Side-chain edits in a minibinder against a Mucilaginibacter DUF4251 protein

The target was a DUF4251 domain-containing protein from Mucilaginibacter.

Target sequence: MKKLFLTVILFLSTITCFAQSNLVSYDDLSYLLRNNINHADTFFISKGYTLAEKNIKKNTRKYTLAIPGGTYNNVNVRIDGRRLFIEIETNELQQYNLIYNSIADYLNKAGSTADVQTYVVKDLGSIYIMVNDAVPYNPLRRVYDIQIVSDRVVTAYN

Starting minibinder sequence: DNMDKLFKKLLSLYERLMSVMMDAERRVKSGDLSLEEAKDLHAEKKKLQGEIMETQEAMLAEQ

This is the structural model for those sequences.
Amino acid sequence: MKKLFLTVILFLSTITCFAQSNLVSYDDLSYLLRNNINHADTFFISKGYTLAEKNIKKNTRKYTLAIPGGTYNNVNVRIDGRRLFIEIETNELQQYNLIYNSIADYLNKAGSTADVQTYVVKDLGSIYIMVNDAVPYNPLRRVYDIQIVSDRVVTAYN
Amino acid sequence: DNMDKLFKKLLSLYERLMSVMMDAERRVKSGDLSLEEAKDLHAEKKKLQGEIMETQEAMLAEQ
């Protein structure tokens, strides 16, 4: 009984640790937005993501991660003109909380709708969050779409 | 006993995994990590995750 309880606690702790370490924090976004797209491969691979798609001509990259416990992060990164776009599609509540808790005070009510909450974060950019409830198979599974658009011009190279 | 040995192994693997992940984050953000090194760290992370899973399975079998 005592050793079974400890084993369960350690297993749950391991899942939580893996999930937290693989998530994209506010500081990670700041790093990514200050650097060019070529640093994204090293960044996401070192976090444990798989490079699922890369289109050199369009400067787009897709990174995927299956999170222990059955959730996921899908990250799309691209440059359009001189701006860096990052999209995080996830059903991991901790990923949503990690970003929201860092930006909540920057809500732009005038730029927000019932479906899309807009945040304007000085020296980072604009962040758009959509929360999509799951189709009725599991109403506790939500999909969060977090889009980040830099307000910085990427340096003259691509 | 064998459960205690497995528990200490599991703690050691967890500590190594956390160290690898923290080192990777520090090095990538300071510009001290190449893509090839990132691939090596990714492989190390997956190896440790596999060893953790094996150790947890062995602990369950001891119960």
């Amino acid at each position: 009984m005592k050793k079974l309880f400890l084993t369960v606690i350690l297993f749950l702790s391991t899942i939580t640790c893996f999930a937290q370490s693989n998530l994209v924090s506010y500081d990670d976004l700041s790093y990514l937005l200050r650097n060019n797209i070529n640093h994204a491969d090293t960044f996401f691979i070192s976090k444990g993501y798989t490079l699922a798609e890369k289109n050199i001509k369009k400067n787009t990259r897709k990174y995927t991660l299956a999170i222990p416990g059955g959730t996921y992060n899908n990250v799309n990164v691209r440059i359009d003109g001189r701006r860096l776009f990052i999209e995080i599609e996830t059903n991991e509540l901790q990923q949503y909380n990690l970003i929201y808790n860092s930006i909540a005070d920057y809500l732009n009510k005038a730029g927000s709708t019932a479906d899309v909450q807009t945040y304007v974060v000085k020296d980072l950019g604009s962040i758009y969050i959509m929360v999509n409830d799951a189709v009725p198979y599991n109403p506790l599974r939500r999909v969060y779409d977090i889009q980040i658009v830099s307000d910085r011009v990427v340096t003259a190279y691509n | 006993d064998n459960m205690d040995k497995l528990f200490k192994k599991l703690l050691s693997l967890y500590e190594r995994l956390m160290s690898v992940m923290m080192d990777a984050e520090r090095r990538v953000k300071s510009g001290d990590l190449s893509l090839e090194e990132a691939k090596d760290l990714h492989a190390e992370k997956k190896k440790l995750q596999g060893e953790i899973m094996e150790t947890q399975e062995a602990m369950l079998a001891e119960q």

No experimental measurements stand behind the structures or binding outcomes described here; all are computed predictions.

Trial 1 assessed H42L, in the binder's second helix, and its predicted binding was weaker than that of the starting design. H42 had rested against target I45 and G48 and made a hydrogen bond to the backbone of G48, in a loop. A leucine side chain cannot form that bond, which may explain the loss, although the variant could not be placed reliably on the target. The starting sequence remained the working design.

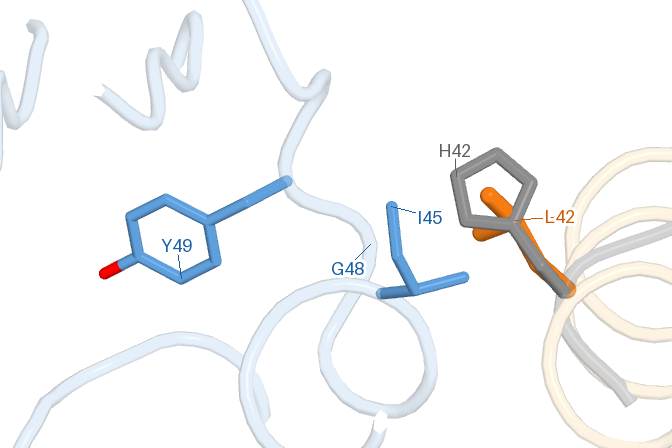
H42L is shown near target I45, G48 and Y49, with the old side chain in gray, the new one in orange and target residues in blue. Dashes in these pictures mark polar contacts in a single prediction; the text counts only contacts that most of the models share.

In trial 2, E25H in the binder's first helix was predicted to reduce affinity. E25 lay close to target D28, so removing its negative charge might have been expected to relieve repulsion. The histidine variant had no dependable bound structure, however, and the contacts did not explain the result. E25 stayed.

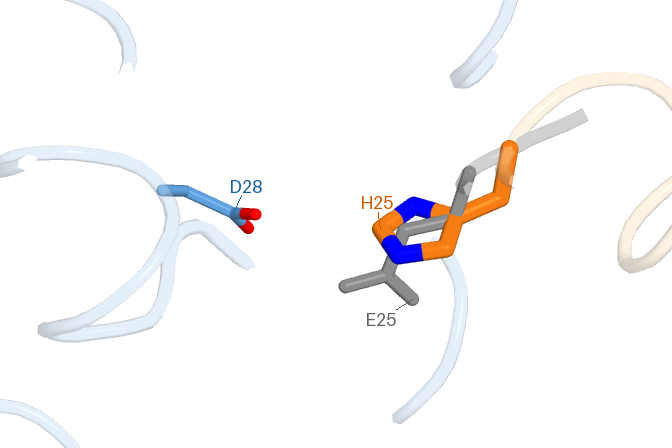
E25H is shown beside target D28.

For trial 3, M21Y in the first helix, the prediction was weakened binding relative to the working design. M21 had packed against target S21, a loop residue. A rigid aromatic ring may have been harder to accommodate than flexible methionine in this design, but the variant's placement was too uncertain to tell.

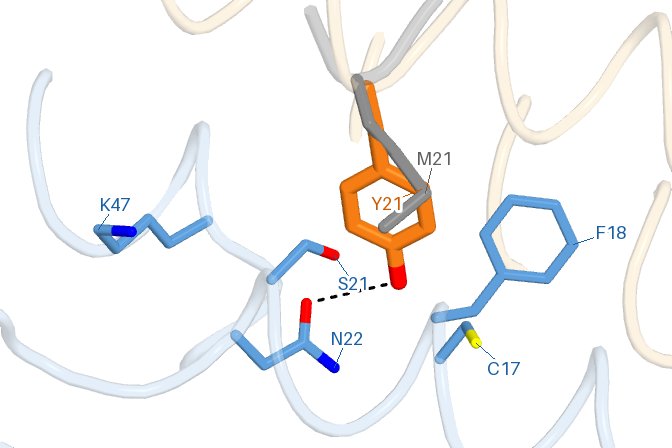
M21Y is shown with target C17, F18, S21, N22 and K47.

With L41V in trial 4, the binder was predicted to hold the target far more firmly. L41, in the second helix, had made no consistent contact with the target, whereas valine packed against target S46. Shortening a side chain thus added a contact, perhaps because the smaller residue let the binder's helix settle against the target's. The L41V variant became the working design.

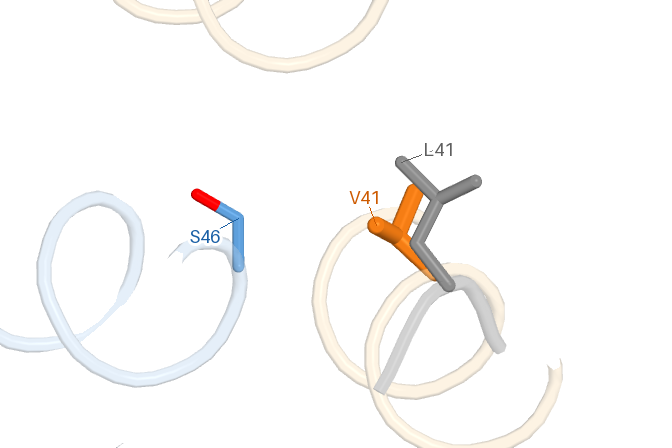
L41V is shown beside target S46.

On the prediction for trial 5, Y14T in the first helix made little difference to binding. Y14 had hydrogen-bonded to the side chain and backbone of target T14 and leaned on target C17. Threonine only grazed target T14, while binder I52 gained packing against target F18. Either that gain compensated or the tyrosine's contacts had contributed little. The working design kept Y14.

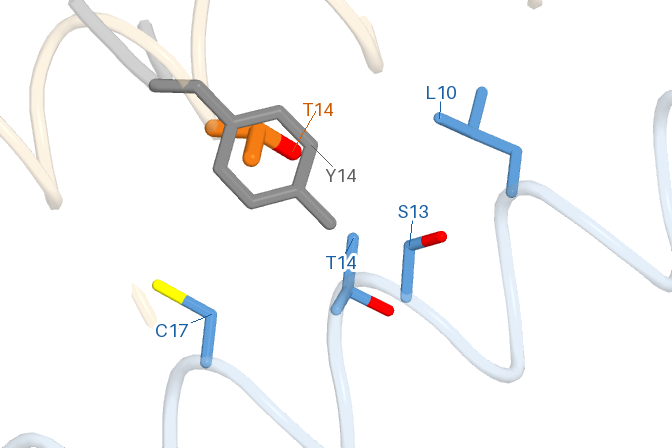
Y14T is shown with target L10, S13, T14 and C17.

In trial 6, the computed effect of K29V on binding was strongly negative. K29, in the first helix, had packed against target D28 and Y31 and formed a salt bridge with D28. Lysine suits such a site because its long hydrocarbon stem can lie along a ring while its charged tip meets an acid. Valine lacks both the reach and the charge, a likely reason that no convincing complex emerged.

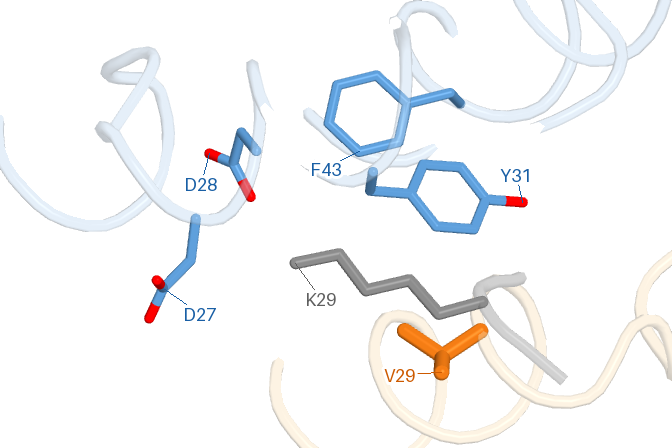
K29V is shown with target D27, D28, Y31 and F43.

Trial 7 assessed A38Q, in the second helix, and its modelled binding was far weaker than that of the working design. The alanine had nestled against T42, I45 and S46 on a target helix. Glutamine was probably too large for a space that suited a methyl group, though there was no reliable model of the bound variant to confirm crowding.

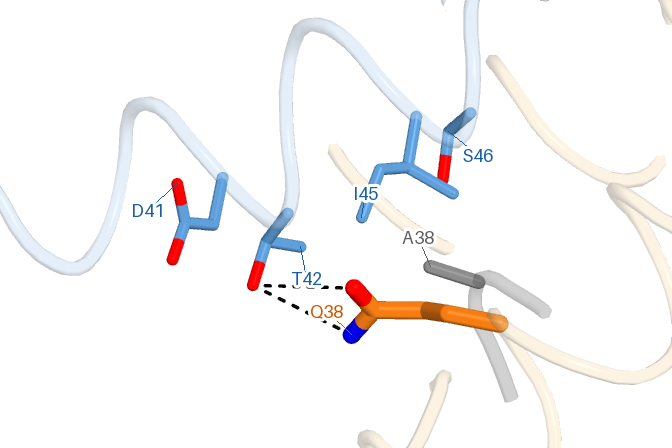
A38Q is shown with target D41, T42, I45 and S46.

In trial 8, Y14Q was predicted to be roughly neutral for affinity. Glutamine kept a hydrogen bond to target T14 but gave up the tyrosine's bond to that residue's backbone and its packing against target C17. Together with Y14T, this suggested that the aromatic ring was dispensable. The edit was not carried forward.

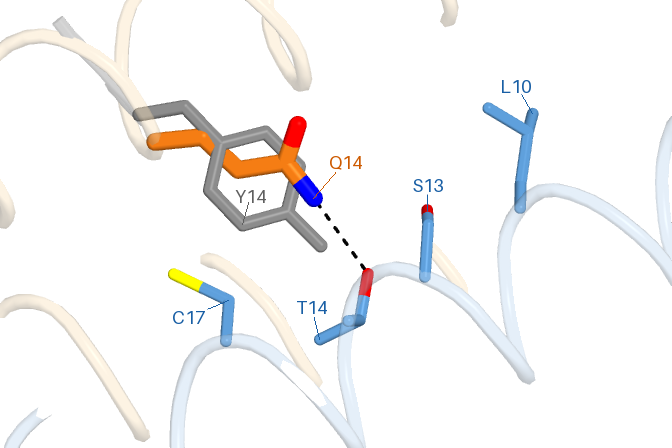
Y14Q is shown with target L10, S13, T14 and C17.

For trial 9, K29M, the prediction was weaker binding than the working design's. Methionine still lay against target Y31 but lost both the packing and the salt bridge with target D28. A new contact between binder F7 and target L6 did not make up the difference. Since methionine cost less than valine had, a long side chain appeared to do part of lysine's job, with the positive charge probably supplying the rest.

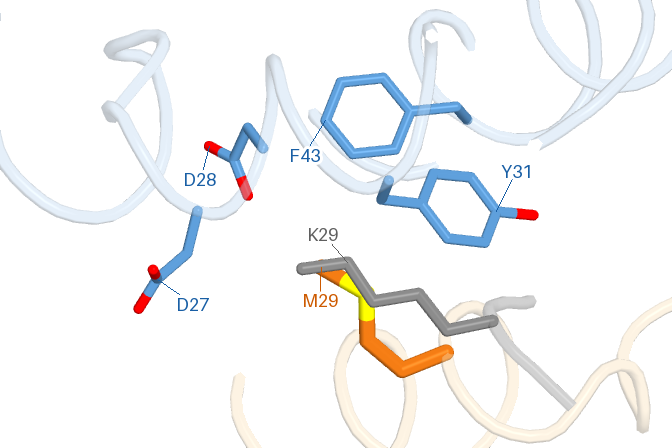
K29M is shown with target D27, D28, Y31 and F43.

With V28A in trial 10, the modelled binder held the target less firmly. V28, in the first helix, had packed against the aromatic target residues Y31 and F43. Alanine preserved the hydrogen bond from the binder's backbone to target Y31 but lost the packing, presumably because a methyl group could not reach the rings. Elsewhere, binder H42 lost a hydrogen bond to the backbone of target Y49.

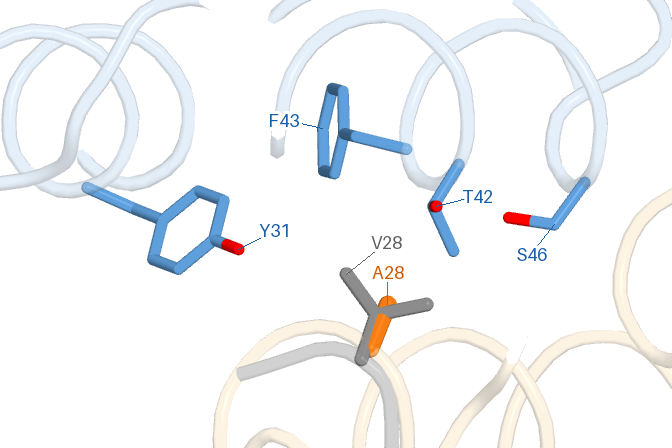
V28A is shown with target Y31, T42, F43 and S46.

On the prediction for trial 11, Q63I at the binder's C-terminus left binding about the same. Glutamine had hydrogen-bonded to target T7, while isoleucine found no lasting partner. Chain ends are often mobile and exposed to water, so this bond may have been worth little. Q63 was retained.

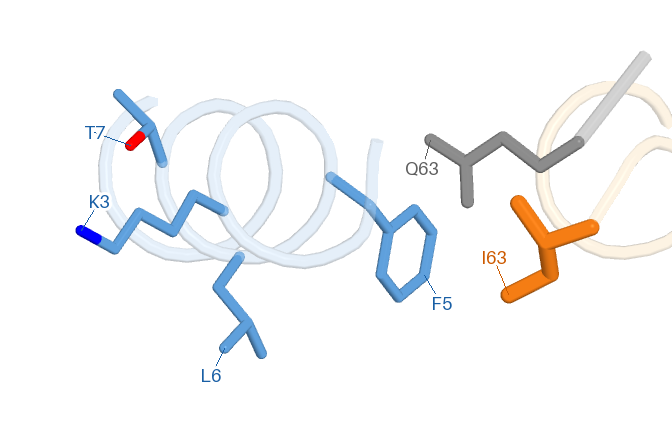
Q63I is shown with target K3, F5, L6 and T7.

In trial 12, the predicted effect of L35F on binding was about neutral. L35, in the second helix, had packed against target D41, and phenylalanine kept that contact while also reaching target I45. There was evidently room for a larger hydrophobic group, but the added contact brought no clear benefit, and the working design kept leucine.

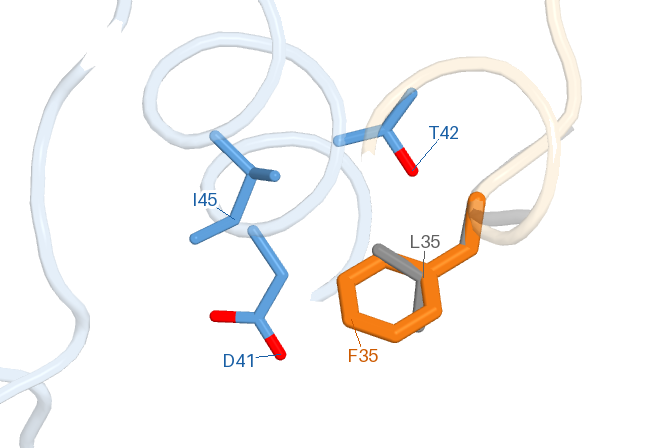
L35F is shown with target D41, T42 and I45.

Trial 13 assessed V28L, whose computed binding was weaker than that of the working design. Leucine maintained the packing against target Y31 and F43 and extended it to target T42, but the binder's backbone hydrogen bond to Y31 disappeared. The longer side chain may have pushed the backbone out of position. With alanine also disfavored, valine seemed the closest fit of the sizes tried.

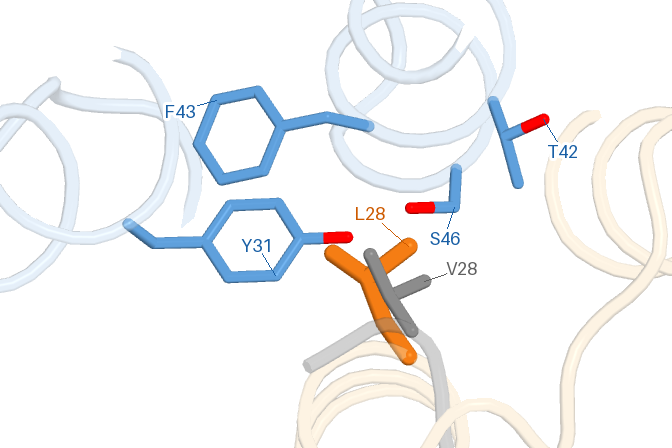
V28L is shown with target Y31, T42, F43 and S46.

In trial 14, K45I in the second helix was predicted to enhance affinity. Binder K45 had hydrogen-bonded to target N22 and the backbone of target K47; isoleucine instead packed against target K47 and G48. Its neighbors adjusted as well. Binder M21 gained contact with target N22, and binder K46 gained a hydrogen bond to the backbone of target G48 as binder H42 lost its own.

A nonpolar side chain may have suited this spot because it avoided the cost of partly burying a charge near the target's lysine, though the neighboring changes could also have contributed. The edit was kept, making L41V/K45I the working design.

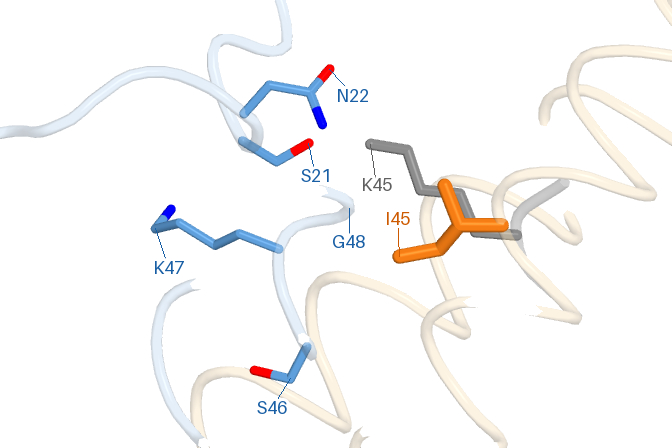
K45I is shown with target S21, N22, S46, K47 and G48.

For trial 15, M21Y on the new working design, predicted binding was essentially unchanged. Tyrosine kept methionine's contacts with target S21 and N22 and added target K47. The same edit had been unfavorable in trial 3, so its effect apparently depended on the surrounding residues, but the trials did not separate the roles of L41V and K45I in that tolerance. M21 stayed.

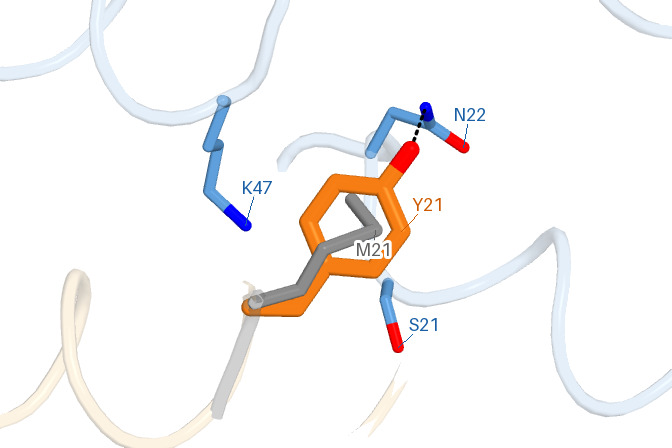
M21Y is shown with target S21, N22 and K47.

With Y14T in trial 16, the binder was expected to hold the target about as firmly as before. In this working design Y14 no longer had a persistent target contact, and threonine made none either, consistent with a position outside the main interface. The edit was not adopted.

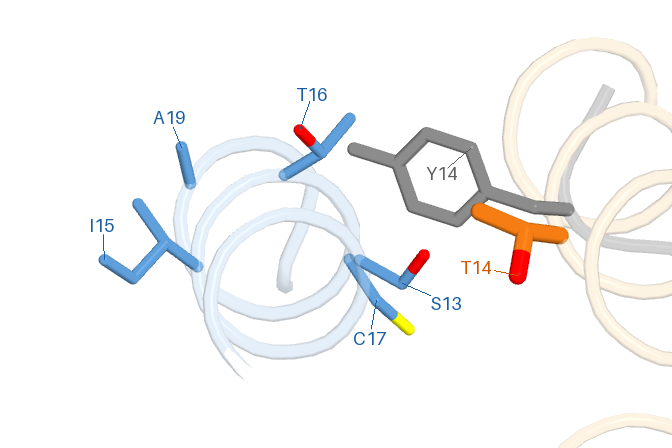
Y14T is shown with target S13, I15, T16, C17 and A19.

On the prediction for trial 17, Y14I made no appreciable difference to binding. Isoleucine packed against target T14 where tyrosine had lacked a stable contact. Like the polar replacements before it, this hydrophobic one offered no advantage, which suggested that contacts with this stretch of the target mattered little at this position. Y14 was retained.

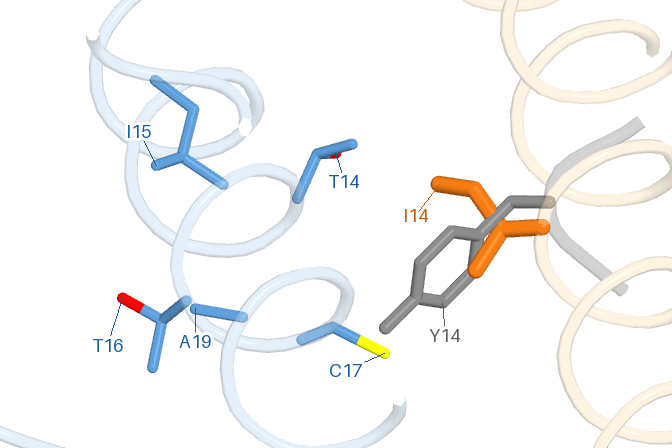
Y14I is shown with target T14, I15, T16, C17 and A19.

The best design overall was L41V/K45I, which had a confidently modelled interface and was predicted to bind far better than the starting design.

Final sequence: DNMDKLFKKLLSLYERLMSVMMDAERRVKSGDLSLEEAKDVHAEIKKLQGEIMETQEAMLAEQ

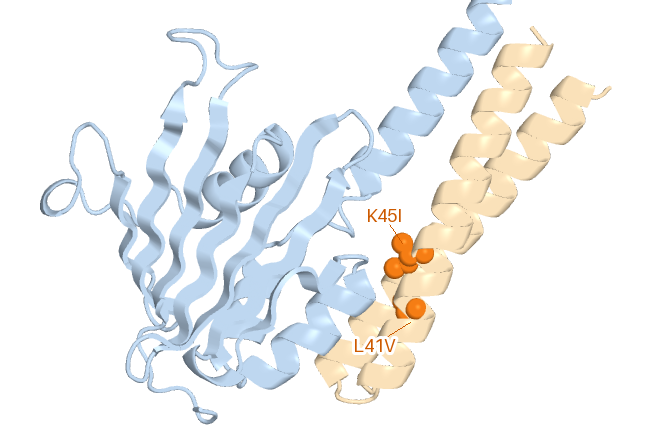
The whole final complex is shown with the target in pale blue, the binder in pale orange and the side chains changed by L41V/K45I as orange spheres.

The predictions favored a binder whose second helix fitted closely against the target from D41 to Y49. That meant a very small side chain at binder position 38, valine over leucine at 41, and nonpolar isoleucine over lysine at 45. Histidine was preferred to leucine at binder position 42, where it both packed and hydrogen-bonded to the backbone of the target loop, which binder K46 also engaged. On the first helix, the predictions favored valine at 28 against target Y31 and F43, and a long, positively charged lysine at 29 against target D28 and Y31. Binder E25 was preferred to histidine despite the nearby like charge, and M21 lay against target S21 and N22, with tyrosine tolerated there only in the later design.

The edits to avoid, on these predictions, were those that added bulk at binder position 38, shrank or enlarged the valine at 28, removed the charge at 29, or took away side-chain hydrogen bonding at 42. The replacements tried at binder positions 14, 35 and 63 were tolerated but brought no predicted gain, even when they added a contact.